Engineer: The target is an S1-like domain-containing protein from Coprobacillaceae, or possibly one domain of it: MRIRRFHLNQIRYNKTEYSASLKASILRIGFSLPIRASLQDDKLICLDGHKRLSALEDILKENPDYKRGDYVYVEIMDNGDSRSNDSWRRRNLH

The starting design is an 88-residue minibinder: HLSPKESVEKLAAKIKKELGLKVDSAPSQDGAPDQGAAVIGSKDGKPLPPSTVEKIKKLFKSEYLEPRNIFPEEEGEIRFFFKALPNQ

Predicted structure:
Amino acid sequence: MRIRRFHLNQIRYNKTEYSASLKASILRIGFSLPIRASLQDDKLICLDGHKRLSALEDILKENPDYKRGDYVYVEIMDNGDSRSNDSWRRRNLH
Amino acid sequence: HLSPKESVEKLAAKIKKELGLKVDSAPSQDGAPDQGAAVIGSKDGKPLPPSTVEKIKKLFKSEYLEPRNIFPEEEGEIRFFFKALPNQ
């Protein structure tokens, strides 16, 4: 299994605008799918999930005791490779 | 011809009705329409028996949803990540 939990601060991502409906969904259930990231030089680089991570960052600033916490599930992709699960996430890299 | 959102809603209703469990679910976030998650637990917060987990998996499949990953969480809850199977 290649999905593990990581603290939000271990993931490098671009702060990105997100909809209120996405934020509300994350508040209720957390993420509905793992963040996809690559491990480069001991850093997790977000490949997919920038909006969800941006929303979670703001949720935690507003309420540090948010029920689901500041850990997220991350699927670590092979370096640049998207073969095994890329159809799952490739369409969402844009 | 059920959308992934409709399948998730129907699954949640089945789990509540047939197993008496609490369910919170979401279809895709962030543009992944064929994927989603459900967080399922007993109303008393006790761990779900393995036989109950197997029943849950069957209910997912009955709604054309394939459980991909299953993670235990706090208060006896289990998170199911799933994808929609081709159907209809």

How does it sit?

Analyst: All structures and outcomes here are computed predictions, not measurements, and real binding may differ. The binder's strands cover target I29, S32, L33, P34 and Y73, while a loop sets binder Q29 against target L22, F31 and S32. Binder D24, D30 and E73 form salt bridges with target R28, R52 and R68, respectively.

Engineer: The first trial is Q29R/A37F. Binder Q29 hydrogen-bonds to target S25, G30 and S32, and binder A37 rests on target S32. Does the pair favour binding or disfavour it?

Analyst: It strongly disfavours predicted binding. No reliable pose emerges. Arginine may not reproduce glutamine's hydrogen bonds, or phenylalanine may crowd target S32.

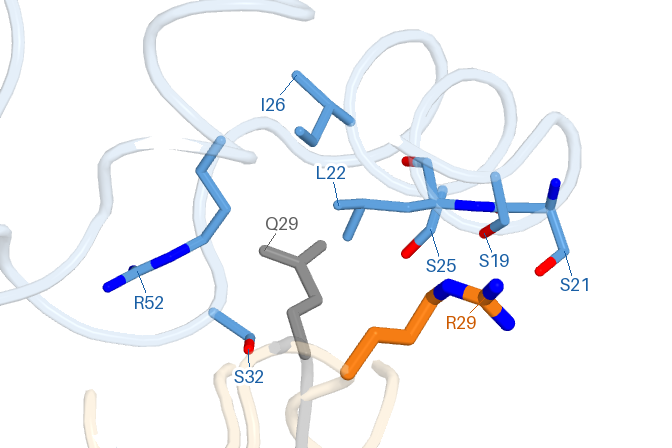
Q29R overlaid on the earlier pose near target L22, S25 and S32, with the old side chain gray, the new one orange and target residues blue. These views use one predicted model apiece and draw its polar contacts as dashes; only those that persist from model to model count as bonds in the text.

Engineer: A37G/E73R alters that same alanine and binder E73, which pairs with target R68 and hydrogen-bonds to target Y73. Is binding unchanged?

Analyst: No, predicted binding falls sharply. Binder G37 makes a backbone hydrogen bond with target S32, and binder R73 reaches target K67's backbone and R68. Binder D24 switches from target R28 to R68. Putting a positive charge beside basic residues may unsettle the interface, though losing the alanine's methyl could also matter.

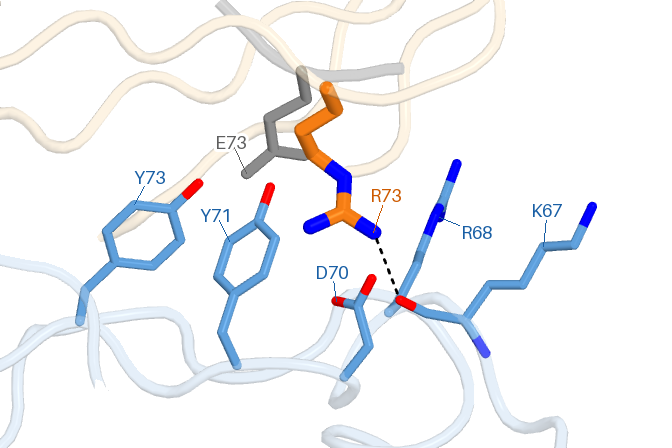
E73R near target K67, R68 and Y73.

Engineer: In G36D/R79F, binder G36 grazes target S32, while binder R79 hydrogen-bonds to the backbone of target I29 and F31 and lies against target Y73. Does binding get worse or better?

Analyst: Much worse, by prediction, with no dependable placement. Phenylalanine cannot donate arginine's hydrogen bonds, a plausible cost, but the aspartate may contribute.

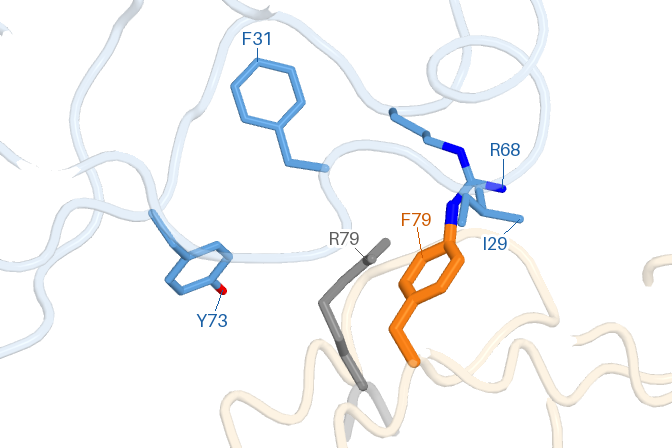
R79F near target I29, F31, R68 and Y73.

Engineer: Q29P/G36Y replaces the binder's hydrogen-bonding glutamine and the glycine beside target S32. Is it deleterious?

Analyst: Yes, it is predicted to be severely so, and the pose is uncertain. Proline lacks both the side-chain amide and a backbone NH, and tyrosine may need more room than is available.

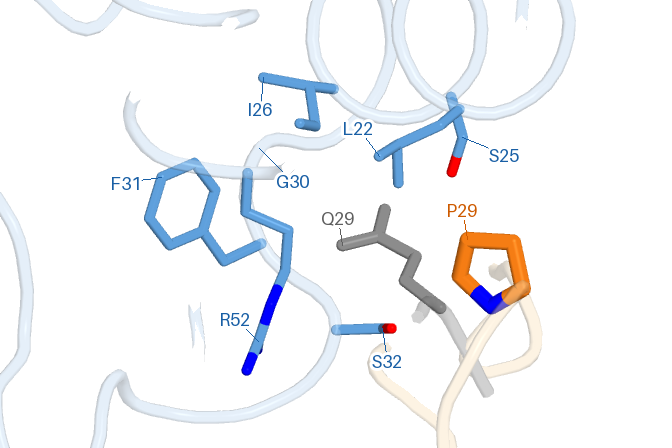
Q29P near target L22, S25, G30 and S32.

Engineer: G36T/R79E again changes the glycine by target S32 and the arginine holding the target backbone. Is it favourable?

Analyst: No, very unfavourable in the prediction, which settles on no clear complex. Glutamate might seem to suit nearby target R68 but, like phenylalanine, cannot donate to backbone carbonyls. That may matter more, although threonine's effect is not separated.

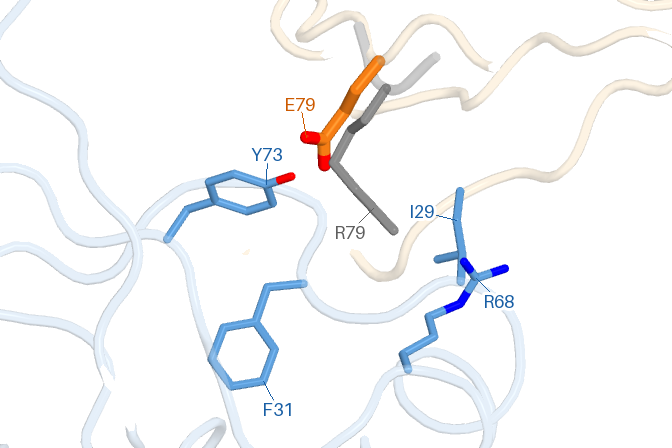
R79E overlaid on the earlier pose near target I29, F31 and R68.

Engineer: In D24Q/F71W, binder D24 pairs with target R28, and binder F71 lies against target I3 and Y73. Does this favour binding or disfavour it?

Analyst: It heavily disfavours modelled binding. Without a trustworthy pose, the lost charge and the larger ring both remain possible causes.

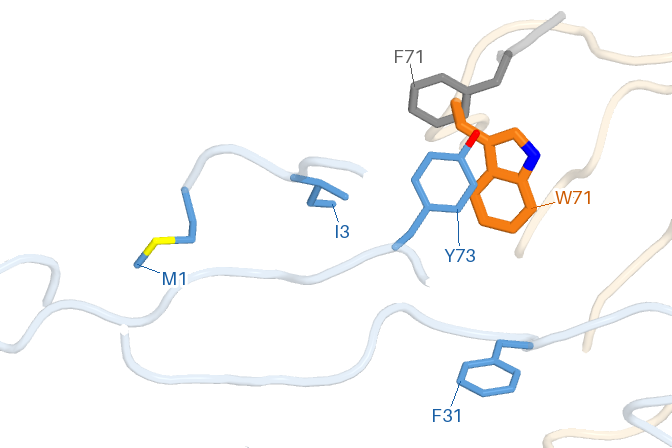
F71W near target I3 and Y73.

Engineer: S42A/P67I changes a binder loop residue and a third-strand residue, neither in steady contact with the target. Is binding unchanged?

Analyst: No, predicted binding goes up, and this becomes the baseline. Neither new residue makes steady contact, and binder N69 loosens from target I3, so contacts do not explain the gain. Isoleucine may suit a strand better than proline.

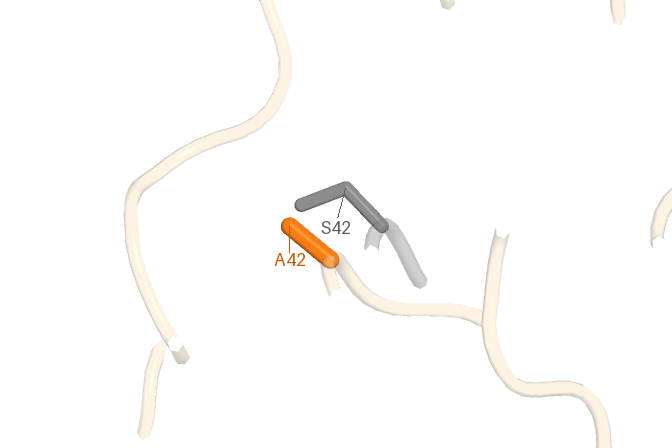
S42A, with no target residue close enough to draw.

Engineer: On that baseline comes D30P/A37Y. Binder D30 touches target R52 near the like-charged target D48, and binder A37 meets target S32. Is binding worse or better?

Analyst: Most likely far worse, as no convincing pose is predicted. Proline removes an acid beside an arginine and restricts the loop, while tyrosine may overfill a site suited to alanine.

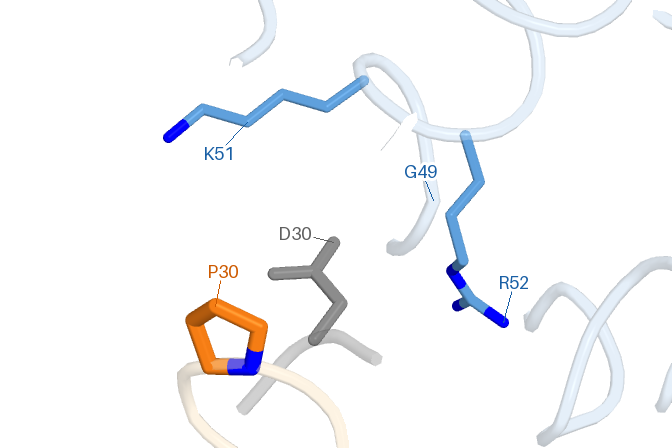
D30P overlaid on the earlier pose near target K51 and R52.

Engineer: In N69M/E73V, binder N69 brushes target I3, and binder E73 hydrogen-bonds to target Y73. Is the pair deleterious?

Analyst: Yes, the predicted loss is large. Methionine nestles against target I3 and P34, but valine loses the hydrogen bond. Salt bridges from binder D24 to target R28 and binder E77 to target K67 also disappear. The added hydrophobic contact apparently cannot repay these polar losses.

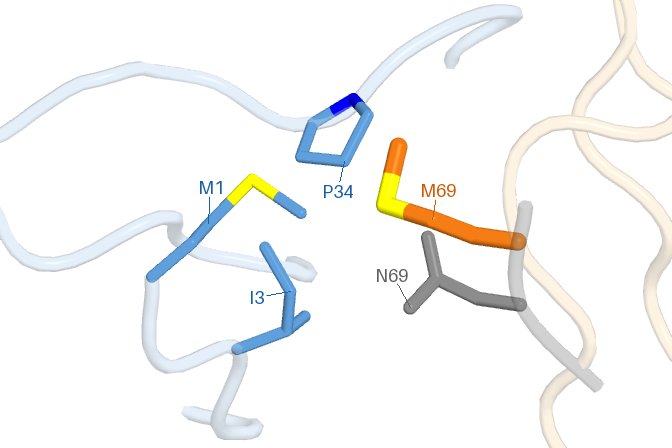
N69M near target I3 and P34.

Engineer: What about A32P/E74P? Binder A32, in a loop, leans on target L33, while binder E74 has no steady contact. Is it favourable?

Analyst: Yes, it is predicted to be favourable, and both mutations join the baseline. The prolines only graze target L33 and K67, respectively. However, binder S28 now meets target L33, binder Q29 meets target R52, and binder P72's backbone hydrogen-bonds to target Y73. Either proline may hold its neighbours in a useful shape.

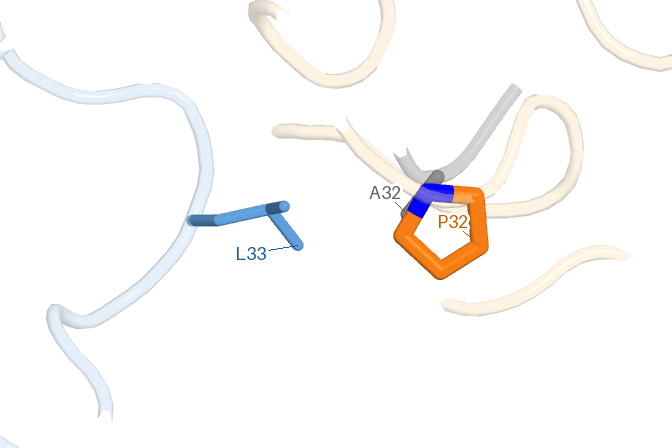
A32P near target L33.

Engineer: In Y64H/E75D, binder Y64 has no steady contact, and binder E75 lies against target K67 in a salt bridge. Is binding unchanged?

Analyst: Yes, predicted binding is about the same, so the baseline stays. Histidine makes no steady contact either, and aspartate keeps the bridge, suggesting that charge matters more than length here.

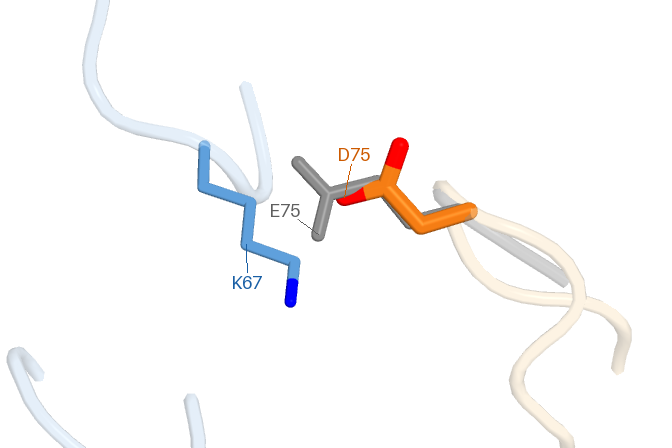
E75D near target K67.

Engineer: E75Q/E77R changes that same acid and binder E77, which bridges to target K67 and R68. Does binding get worse or better?

Analyst: Worse, according to the prediction. Neither replacement holds a contact, and binder P72 loses its hydrogen bond to target Y73. This basic patch seems to prefer acidic partners.

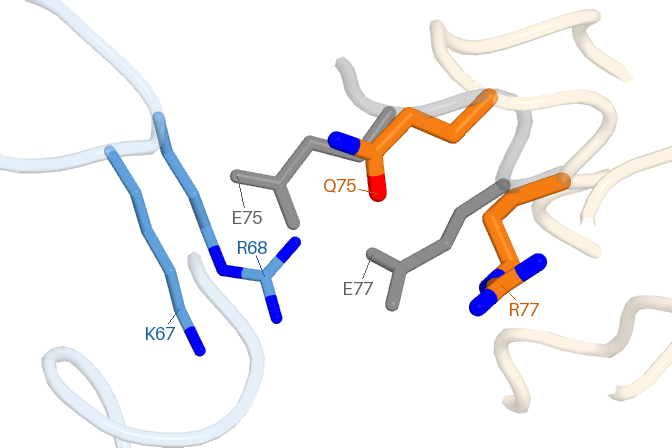
E75Q/E77R near target K67 and R68.

Engineer: In A26L/Q35M, binder A26 rests on target I29, and binder Q35 on target L33. Is enlarging the hydrophobic surface deleterious?

Analyst: Yes, modelled binding weakens. Both replacements keep the same partners, and binder D24 gains contact with target I29, but binder S25 loses its backbone hydrogen bond to target R28. Leucine's bulk may displace the first strand.

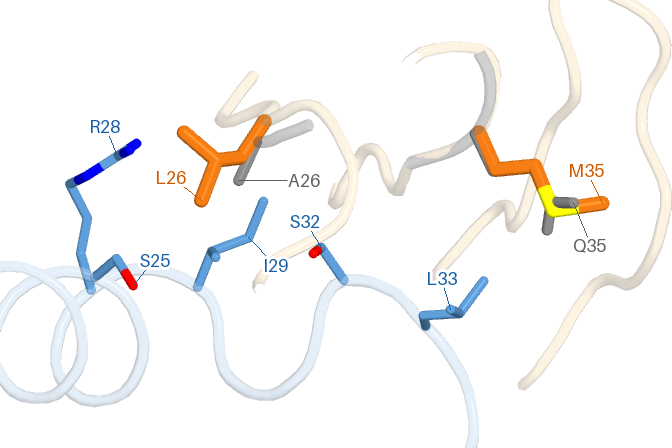
A26L/Q35M near target R28, I29 and L33, with the old binder overlaid on the new pose.

Engineer: D24S/A26L changes the acid paired with target R28 and the alanine on target I29. Does it favour binding or disfavour it?

Analyst: It greatly disfavours predicted binding. Both new residues touch target I29, but the salt bridge and binder S25's backbone bond to target R28 are gone. The steeper fall than with A26L/Q35M suggests that the aspartate matters, without isolating it.

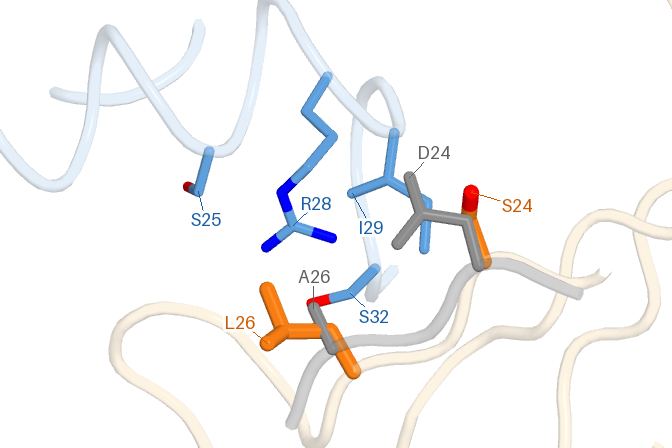
D24S/A26L near target R28 and I29.

Engineer: In G31A/V39F, binder G31 skims target L33, and binder V39 sits against target I29. Is binding unchanged?

Analyst: No, computed binding drops steeply. Alanine settles on target L33, and phenylalanine reaches target I29 and R68. Yet binder D24 and S25 lose contacts with target R28, and binder Q29 leaves target R52. Extra bulk may push neighbouring contacts apart.

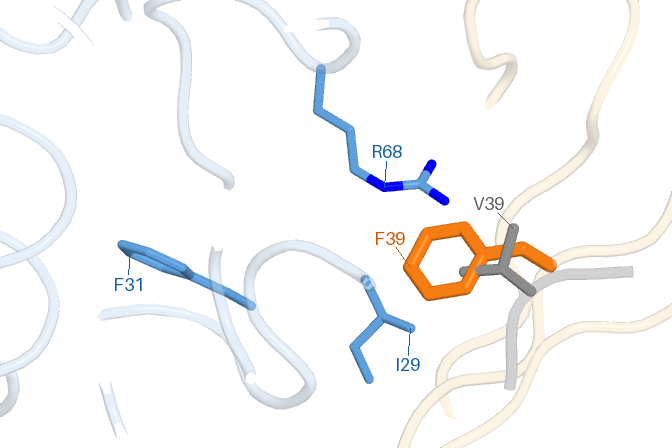
V39F near target I29, F31 and R68.

Engineer: In S28Y/P72K, binder S28 touches target L33, and binder P72's backbone hydrogen-bonds to target Y73. Is binding worse or better?

Analyst: It is expected to be far worse. The new tyrosine only brushes target S32, and the lysine grazes target R5 and Y73 without that hydrogen bond. The small serine and rigid proline may fit in ways longer side chains cannot.

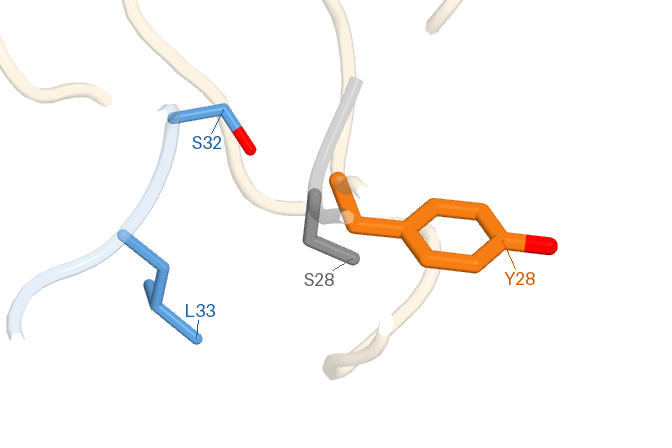
S28Y near target S32 and L33.

Engineer: In P27L/Y64H, binder P27's backbone hydrogen-bonds to target S32, while binder Y64 has no steady partner. Is this favourable?

Analyst: Yes, the prediction is favourable, and both enter the baseline. Leucine only skims target S32, and histidine has no steady contact. Binder Q29 trades contacts with target S25, G30 and F31 for hydrogen bonds to target S21 and L22's backbone, which may explain the gain. Y64H appeared in a neutral pair earlier, hinting at P27L, but neither is tested alone.

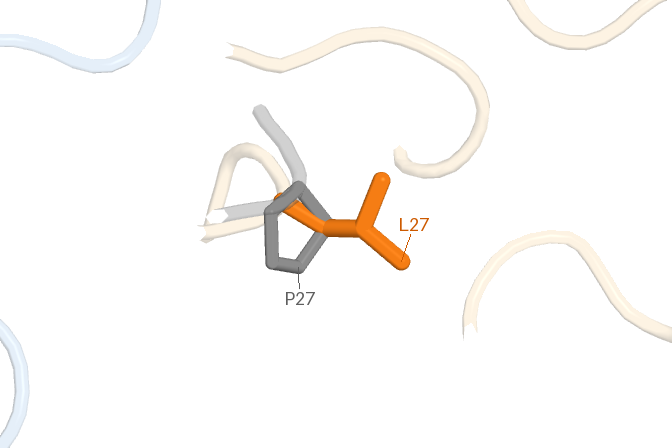
P27L, with no target residue close enough to draw.

Engineer: D24S/D30F replaces the binder acids paired with target R28 and R52. Is it deleterious?

Analyst: Yes, strongly so in the prediction. Serine touches target I29, phenylalanine hardly reaches target N92, and both salt bridges vanish. Binder Q29 loses some of its hold, and binder E77 loses its bridge to target R68. The acids probably help position the wider interface.

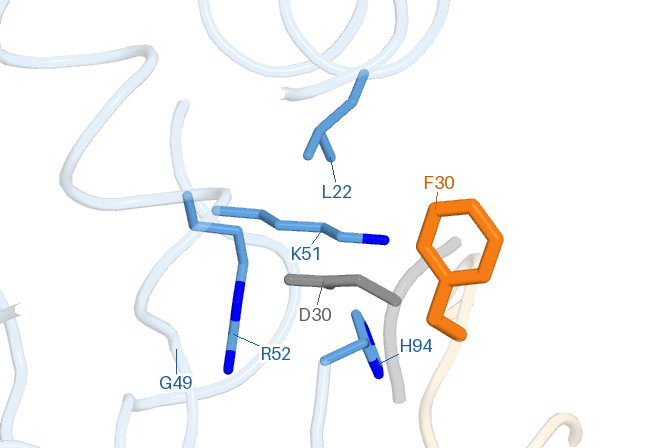
D30F near target L22, K51 and R52.

Engineer: Which design is best overall?

Analyst: The one carrying P27L/A32P/S42A/Y64H/P67I/E74P, predicted to bind far better than the start: HLSPKESVEKLAAKIKKELGLKVDSALSQDGPPDQGAAVIGAKDGKPLPPSTVEKIKKLFKSEHLEIRNIFPEPEGEIRFFFKALPNQ

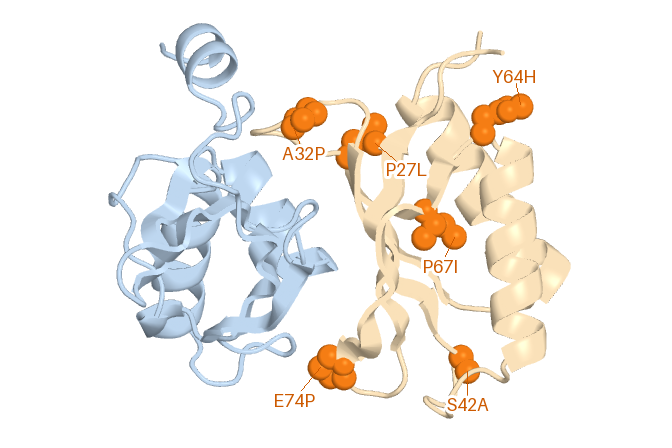
The whole final complex, with the target pale blue, the binder pale orange and side chains that differ from the start as orange spheres.

Engineer: What does this target want from a binder?

Analyst: The predictions favour acids facing its basic residues: binder D24 at target R28, binder D30 at target R52, and binder E73, E75 and E77 around target K67 and R68. Aspartate also seems acceptable at binder position 75. They favour side chains that hydrogen-bond to the target's backbone too, with binder Q29 at target S21 and L22, and binder R79 at target I29 and F31.

Binder F71 and F81 supply aromatic contact across target I3, L33, P34 and Y73, although F81 is never varied. Compact binder residues A26, S28, A37 and V39 suit the surface around target I29, S32 and L33.

Because mutations come in pairs, individual roles remain inferences. Still, the predictions argue against removing those acids, replacing binder Q29 or R79, or adding bulk where the fit is already close. They favour keeping those anchors and adjusting residues with little side-chain contact, particularly where adding or removing proline may reshape the backbone that presents them.